The target was a bacterial DUF1643 domain-containing protein.

Target sequence: MKIQKGAIISKCKKYQYALWRIWDPSKPLALFLTLNPSPTEENEDSATVLKCVELGNKHGFGGIVIGYIFGYRTEDPNEFINVTDPIGPENNDCLERFAAQAHTVIAAWGIRGTYKDRHDAIMRKIPKLHCFGITENGQPVHPLHVGDDAELKRIRVEKGE

Starting minibinder sequence: RREPHELERNDDFVIFRDKDDDDEDVLKVIFRFDDLEYRYRIDGFPPDDDDSTVVLEFLRYLFKYLGGIDEDELERLLSR

Predicted complex (target, then binder):
Amino acid sequence: MKIQKGAIISKCKKYQYALWRIWDPSKPLALFLTLNPSPTEENEDSATVLKCVELGNKHGFGGIVIGYIFGYRTEDPNEFINVTDPIGPENNDCLERFAAQAHTVIAAWGIRGTYKDRHDAIMRKIPKLHCFGITENGQPVHPLHVGDDAELKRIRVEKGE
Amino acid sequence: RREPHELERNDDFVIFRDKDDDDEDVLKVIFRFDDLEYRYRIDGFPPDDDDSTVVLEFLRYLFKYLGGIDEDELERLLSR
């Protein structure tokens, strides 16, 4: 049996917490932690989804799960300032469950992941993050900006003492 | 191409057979659990398998990869 596409949507439809594409169930899954879902990604593969599939396949995975550090469905991340809860009430629980099941968790939320210090909250909550690179402001590179020769590497978190 | 063919329904989920853009059989599952709506699509639906067995294997497979529903709870949902 083979699973190809799916999504997890909030009851109110304002949030999306997961999207997945699986092409080889005999291989491990990667979880990509991206910024936020687009309203059309559930039914169509966006450039971000296609890039995550490409990166997952290139690095030996048979499927990907895309989670979002902000679960609010929008075409424009600048809309976050007008939303009371851009994360979504079920998002943290979903991300923790996905991370527990994934072989590898890949942070890829880009420079905007610092909004309301969300990046810090995610890094405390989900251990053993990997990435394909770091932006100038110290954030894991968004999938669309990952270069052809990027290596998948562990993010090291330094303790103050 | 016609309307989706419903295979099973209860208060928590619906399972139906449909066609994709290439007129190939697909299985679609929509169910609600824990204030979430799970939407699945399985291409390459086996023609000879019992539909209930296929759905059970599919949901167990997703549970293995995505978590959130233990196998005993899944069986209770499907027996309703």
């Amino acid at each position: 049996m083979k699973i190809q596409k799916g999504a997890i949507i909030s009851k109110c439809k304002k949030y999306q917490y997961a999207l997945w594409r699986i092409w080889d169930p005999s291989k491990p899954l990667a979880l990509f932690l991206t910024l936020n879902p687009s309203p059309t990604e559930e039914n169509e593969d966006s450039a971000t989804v296609l890039k995550c599939v490409e990166l997952g396949n290139k690095h030996g995975f048979g499927g990907i799960v895309i989670g979002y550090i902000f679960g609010y469905r929008t075409e424009d991340p600048n809309e976050f300032i007008n939303v009371t809860d851009p994360i979504g009430p079920e998002n943290n629980d979903c991300l923790e469950r996905f991370a527990a099941q994934a072989h590898t968790v890949i942070a890829a939320w880009g420079i905007r992941g610092t909004y309301k210090d969300r990046h810090d909250a995610i890094m405390r909550k989900i251990p053993k993050l990997h990435c394909f690179g770091i932006t100038e402001n110290g954030q894991p590179v968004h999938p669309l900006h990952v270069g052809d020769d990027a290596e998948l590497k562990r993010i090291r978190v330094e303790k103050g003492e | 191409r016609r309307e989706p063919h419903e295979l099973e329904r209860n208060d928590d989920f619906v399972i139906f057979r449909d066609k994709d853009d290439d007129d190939e059989d697909v299985l679609k599952v929509i169910f609600r659990f824990d204030d979430l709506e799970y939407r699945y699509r399985i291409d390459g639906f086996p023609p000879d398998d019992d539909d209930s067995t296929v759905v059970l294997e599919f949901l167990r497979y997703l549970f293995k990869y995505l978590g959130g529903i233990d196998e005993d709870e899944l069986e209770r949902l499907l027996s309703r």

All structures and binding outcomes described here came from computational prediction, and none was measured in an experiment.

## Step 1: Arginine to proline

The change p.Arg39Pro made predicted binding far weaker. In the binder's fourth strand, Arg39 had formed a backbone hydrogen bond with target Ala7, lain against target Ile9 and made a salt bridge with target Glu42. The variant could not be placed reliably on the target. Proline lacks both a backbone NH and a charge, so it probably disrupted the strand pairing as well as removing the salt bridge. The starting sequence remained the working design.

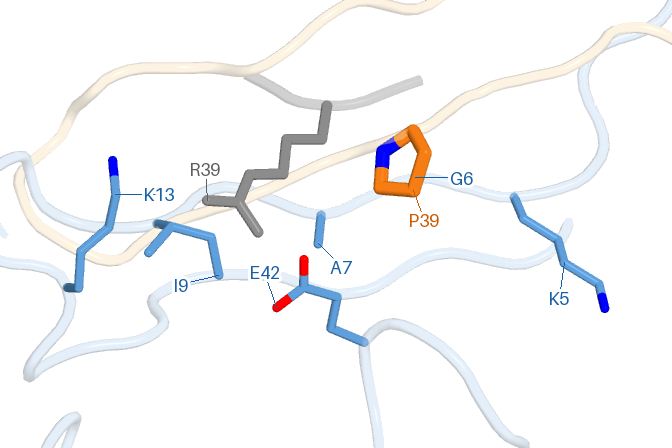
Binder p.Arg39Pro is laid onto the earlier pose near target Ala7, Ile9 and Glu42, with the old side chain gray, the new one orange and target residues blue. The close-ups each come from a single predicted structure, whose polar contacts are dashed; only those that persist from model to model count as bonds in the text.

## Step 2: Glutamate to phenylalanine

With p.Glu57Phe, predicted affinity was essentially unchanged. Glu57, in the binder's first helix, had no consistent partner, whereas phenylalanine rested against target Met1. A chain terminus is often mobile, which may explain why covering it added so little. The change was not kept.

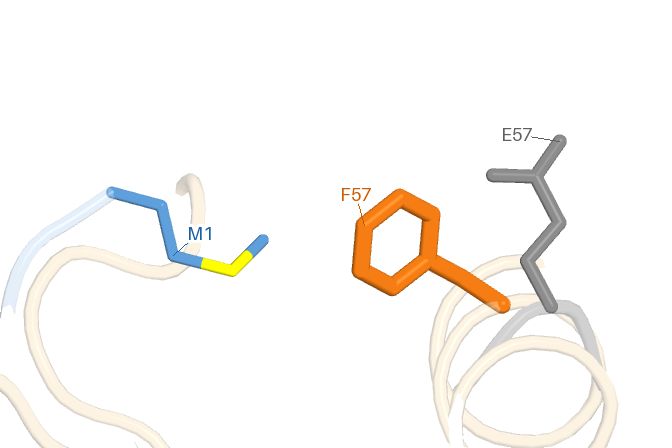
Binder p.Glu57Phe is shown with target Met1.

## Step 3: Glycine to methionine

Computed binding went up with p.Gly68Met. The glycine, in a binder loop, had only grazed target Arg97. Methionine reached Cys94, Arg97 and Phe98 on a target helix, and its flexible, nonpolar side chain probably covered a surface that glycine had left open. Elsewhere, binder Ile42, Pro46 and Asp49 picked up contacts with target Lys2, the last through a salt bridge. This variant became the working design.

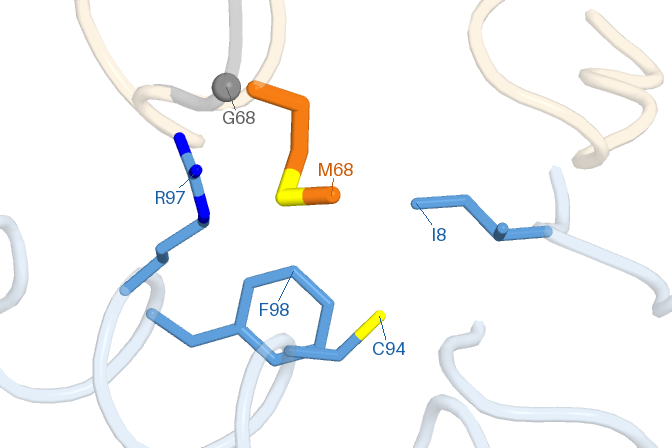
Binder p.Gly68Met is shown with target Ile8, Cys94, Arg97 and Phe98.

## Step 4: Leucine to lysine

The p.Leu66Lys variant was a poorer predicted binder than the working design. Leu66, in the binder's first helix, had nestled against target Trp20, Val65 and Phe98. Lysine gave up these contacts and sat near the positive charge of target Arg97. Lost hydrophobic packing and charge repulsion plausibly both contributed, and leucine was retained.

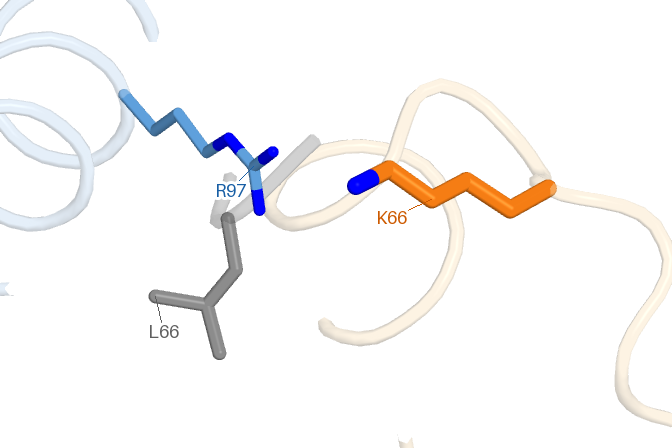
Binder p.Leu66Lys is shown near target Arg97, with the old binder laid onto the new pose.

## Step 5: Arginine to leucine

Predicted affinity was lower after p.Arg60Leu. Arg60, in the same binder helix, had made no lasting contact with the target, yet the variant's binding position was uncertain. The contacts did not explain this result, although an effect on the binder's own fold was possible. The change was dropped.

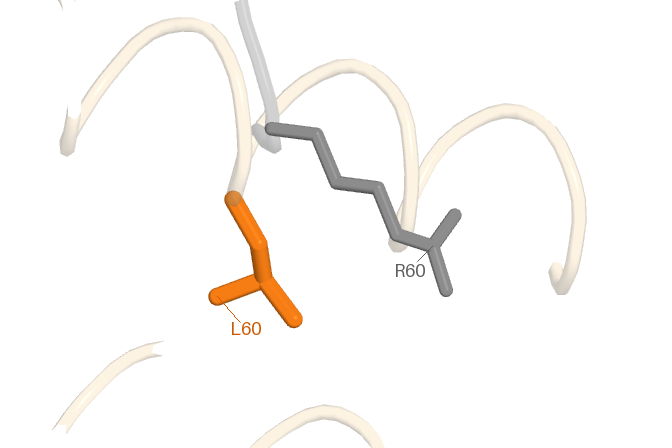
Binder p.Arg60Leu is shown, with no target residue near enough to be drawn.

## Step 6: Phenylalanine to tryptophan

The change p.Phe58Trp left computed binding about where it was. Both rings lay against target Gln4 from the binder's helix. Binder Lys64 gained a hydrogen bond to target Gln101 and binder Tyr65 met target Ile22, but the Lys2 contacts acquired in step 3 disappeared. The larger ring seemed to trade some contacts for others, so Phe58 stayed.

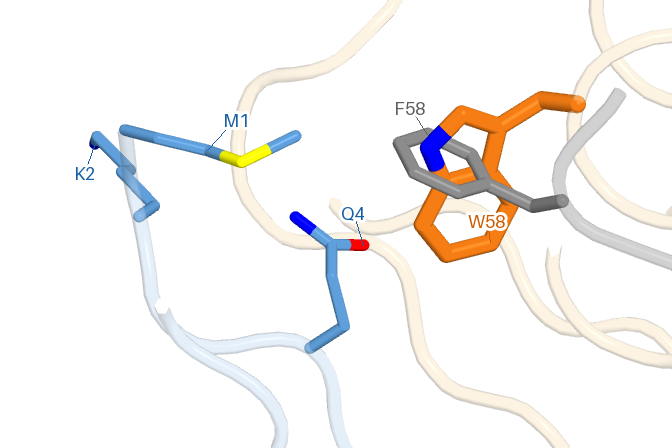
Binder p.Phe58Trp is shown with target Met1, Lys2 and Gln4.

## Step 7: Tyrosine to isoleucine

Predicted binding held level with p.Tyr38Ile. Tyr38, in the binder's fourth strand, had leaned on target Ile8, and isoleucine touched both Ile8 and target Trp20. This suggested that nonpolar bulk was sufficient here, with no need for a ring or a hydroxyl. The working design kept its tyrosine.

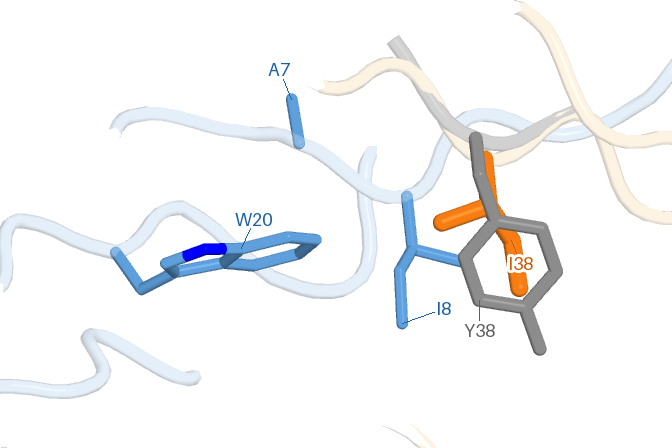
Binder p.Tyr38Ile is shown with target Ala7, Ile8 and Trp20.

## Step 8: Tyrosine to phenylalanine

The change p.Tyr61Phe was expected to enhance affinity greatly. From the binder's helix, Tyr61 had contacted target Gln4, Ile22 and Pro25, whereas phenylalanine settled against target Trp20 and Ile22. The two side chains differ only by a hydroxyl, which is costly to bury without a hydrogen-bond partner. Removing it probably let the ring move onto the hydrophobic face of the target's sheet. Phe61 joined Met68 in the working design.

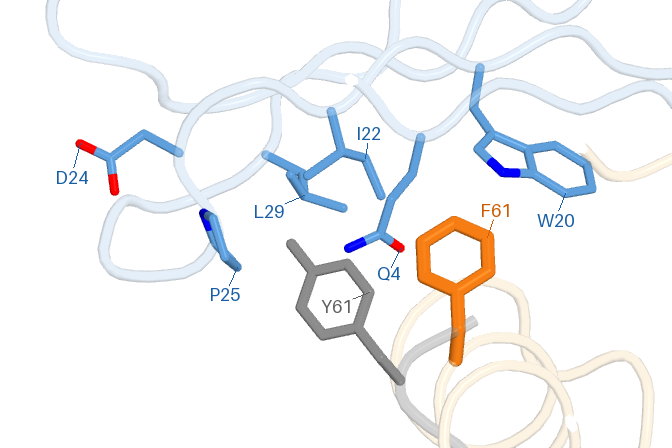
Binder p.Tyr61Phe is shown with target Gln4, Trp20, Ile22, Pro25 and Leu29.

## Step 9: Glutamate to isoleucine

There was no appreciable difference in predicted affinity with p.Glu37Ile. Glu37, in the binder's fourth strand, had made a backbone hydrogen bond with target Ile9 and a salt bridge with target Lys13. Isoleucine preserved the backbone bond and lay against target Lys11 and Lys13. Lysine has a long hydrocarbon stem, so packing may have compensated for the lost charge pair. The change was not adopted.

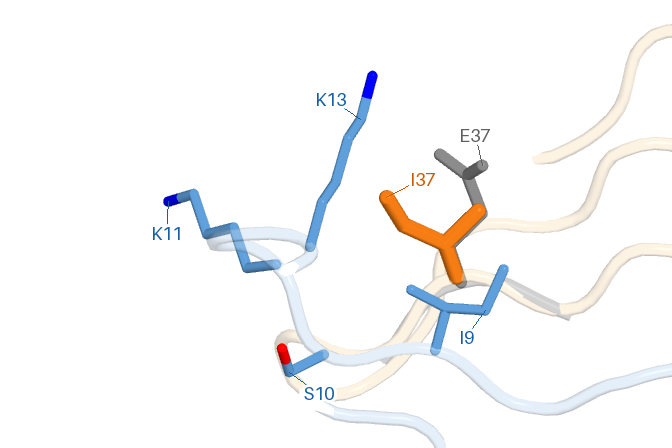
Binder p.Glu37Ile is shown with target Ile9, Ser10, Lys11 and Lys13.

## Step 10: Aspartate to glutamate

Computed binding went down with p.Asp35Glu. In the binder loop leading into the fourth strand, both residues made the same backbone hydrogen bond with target Lys11, so the contacts offered no explanation. The shorter aspartate, which is common in tight turns, may have suited the loop's shape better. Asp35 was retained.

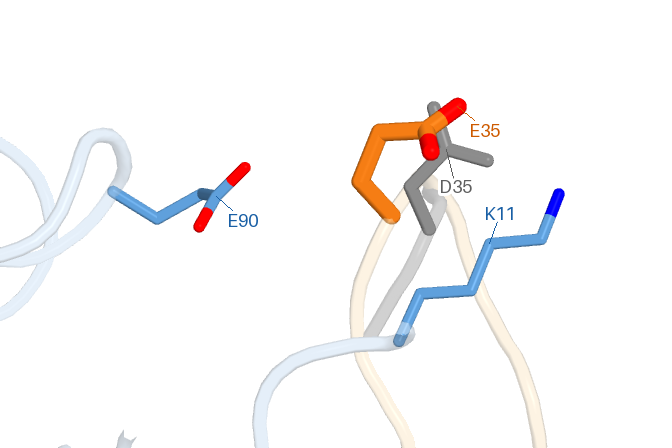
Binder p.Asp35Glu is shown with target Lys11 and Glu90.

## Step 11: Arginine to phenylalanine

After p.Arg41Phe, predicted affinity was much lower. Arg41, in the binder's fourth strand, had formed a backbone hydrogen bond with target Lys5 and lain against target Lys5, Glu42 and Asn43. Phenylalanine kept all but the Glu42 contact. Farther along the binder, Ile42 and Phe45 came away from target Lys2, and Asp43 stopped packing against target Lys5. A rigid, nonpolar ring probably suited these polar surroundings poorly and loosened that end of the interface. The change was discarded.

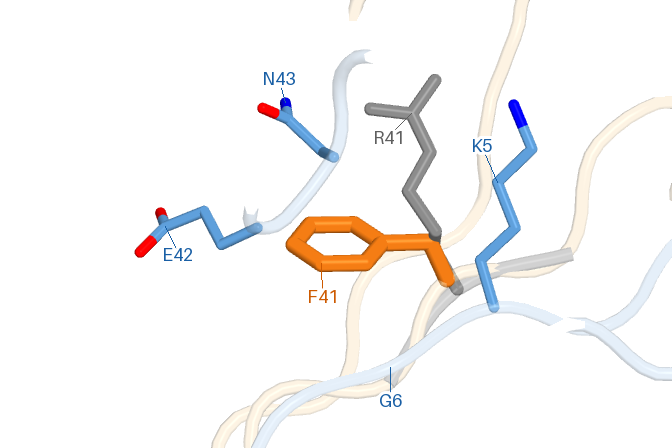
Binder p.Arg41Phe is shown with target Lys5, Gly6, Glu42 and Asn43.

## Step 12: Positions 37 and 40

Together, p.Glu37Gly and p.Tyr40Glu produced a far poorer predicted binder. Both lay in the binder's fourth strand, where Glu37 had engaged target Ile9 and Lys13, and Tyr40 had hydrogen-bonded to target Gln4 while resting on target Trp20. No dependable bound arrangement emerged for the variant.

Step 9 suggested that the salt bridge to Lys13 was replaceable. However, glycine tends to destabilize strands, and glutamate would put a charge where a ring had met Trp20. Either could have been responsible, and neither was kept.

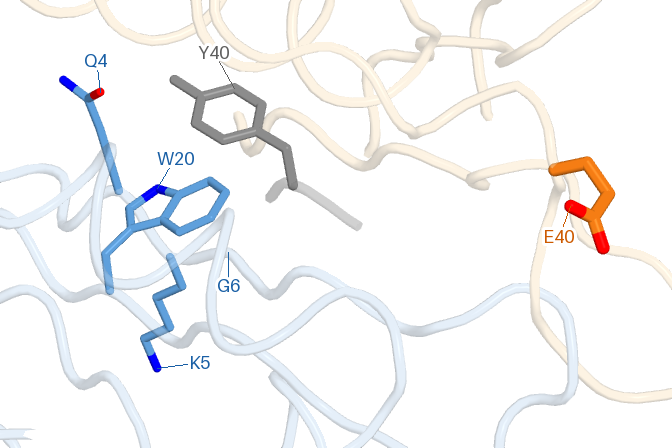
Binder p.Tyr40Glu is laid onto the earlier pose near target Gln4, Lys5, Gly6 and Trp20.

## Step 13: Positions 43 and 61

Combining p.Asp43Glu with p.Phe61Leu was expected to reduce affinity sharply. In the binder's strand, glutamate kept the salt bridge that Asp43 had made with target Lys5 but lost the backbone hydrogen bond to target Ile3. In the helix, leucine touched target Gln4 in place of the Trp20 and Ile22 that Phe61 had covered.

Binder Leu66 also left target Val65 and Phe98, and binder Gly67 lost its hydrogen bond to target Arg97. Both the strand and the helix thus appeared less well seated, though the effects of the two changes could not be separated. The working design stood.

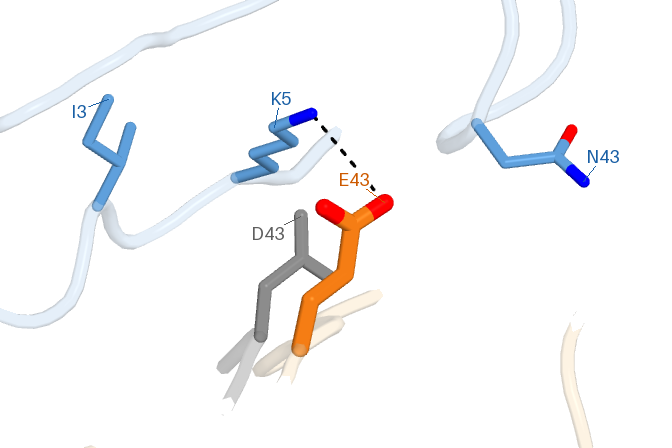
Binder p.Asp43Glu is shown with target Ile3, Lys5 and Asn43.

## Step 14: Phenylalanine to tyrosine

Computed binding fell steeply with p.Phe58Tyr. In the working design, Phe58 of the binder's helix had by now come to rest on target Trp20, but tyrosine only brushed target Gln4. Binder Tyr40 and Asp43 also lost their hydrogen bonds to target Gln4 and Ile3, respectively. Since tryptophan had been tolerated in step 6, albeit before Phe61 was introduced, the hydroxyl seemed a likelier cause than size alone. Phe58 remained.

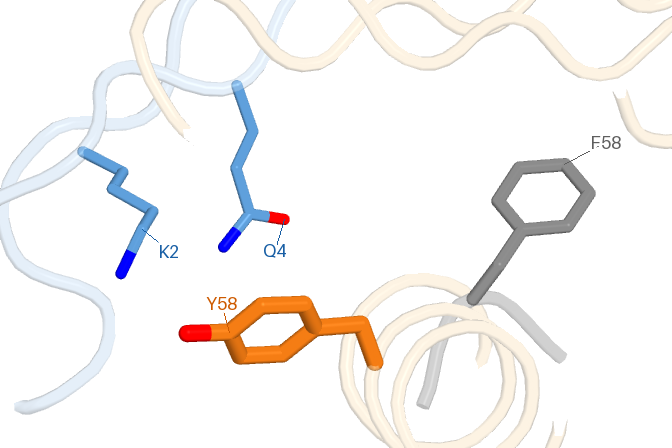
Binder p.Phe58Tyr is shown near target Lys2 and Gln4, with the old binder laid onto the new pose.

## Step 15: Positions 40 and 44

Predicted binding was stronger with p.Tyr40His and p.Gly44Asn together. In the binder's strand, histidine kept tyrosine's hydrogen bond to target Gln4 and its packing on target Trp20, while adding a hydrogen bond to Trp20 and packing against Gln4. Its compact ring can donate and accept hydrogen bonds, which plausibly suited this partly polar site.

In the adjoining binder loop, Asn44 made only glancing contact with target Lys2, as glycine had. The new contacts pointed toward histidine, but neither change was tested alone and asparagine could have influenced the loop. Both entered the working design.

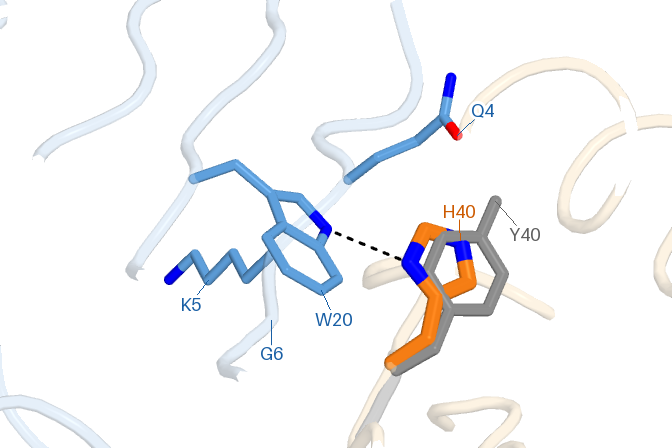
Binder p.Tyr40His is shown with target Gln4, Lys5, Gly6 and Trp20.

## Step 16: Leucine to methionine

The p.Leu66Met variant was about as good a predicted binder as the working design. From the binder's helix, methionine contacted the same target residues as leucine: Trp20, Val65 and Phe98. Taken with step 4, this suggested that nonpolar character mattered more here than exact shape. Leucine was kept.

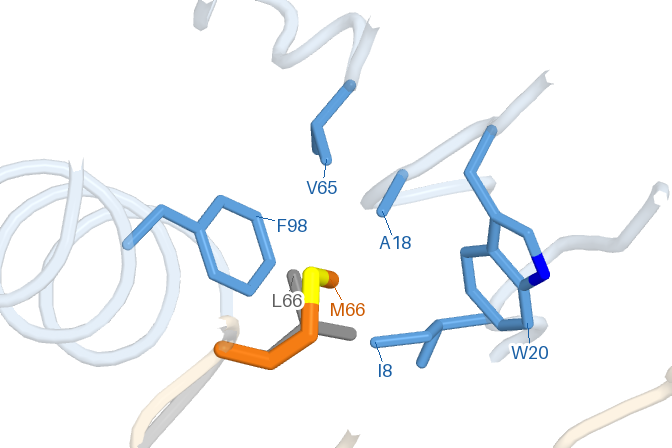
Binder p.Leu66Met is shown with target Ile8, Ala18, Trp20, Val65 and Phe98.

## The final design

The best design was the one from step 15, carrying p.Tyr40His, p.Gly44Asn, p.Tyr61Phe and p.Gly68Met. Its predicted binding was far stronger than that of the starting design, and its interface was modelled with confidence.

Final minibinder sequence: RREPHELERNDDFVIFRDKDDDDEDVLKVIFRFDDLEYRHRIDNFPPDDDDSTVVLEFLRFLFKYLGMIDEDELERLLSR

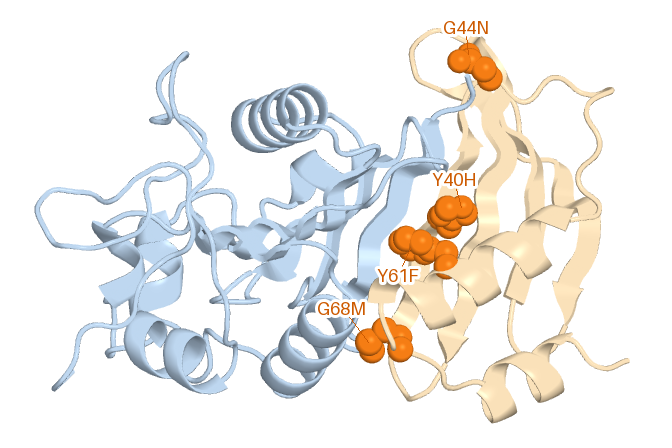
The final complex is shown with the target pale blue, the binder pale orange and the side chains that differ from the start as orange spheres.

## What the predictions favored

The predictions favored a binder strand paired with the target's, with binder residues 35, 37, 39, 41 and 43 making backbone hydrogen bonds to target Lys11, Ile9, Ala7, Lys5 and Ile3, respectively. Along this edge, they favored Asp35 and Arg41, and Arg39 and Asp43 formed salt bridges with target Glu42 and Lys5. Position 37 accepted glutamate or isoleucine. Binder Leu36 and either tyrosine or isoleucine at 38 covered target Ile8, while histidine at 40, introduced with Asn44, linked target Gln4 and Trp20.

Beside the strand, the predictions favored nonpolar side chains around target Trp20, Ile22, Val65 and Phe98: phenylalanine at binder positions 58 and 61, leucine or methionine at 66, and methionine at 68 reaching the target helix.

They argued against proline at binder position 39, phenylalanine at 41, tyrosine at 58 or 61, and lysine at 66 near target Arg97. Gly37 with Glu40, and Glu43 with Leu61, were disfavored as pairs. Glutamate at 35 and leucine at 60 also lowered predicted affinity, for reasons the contacts did not reveal.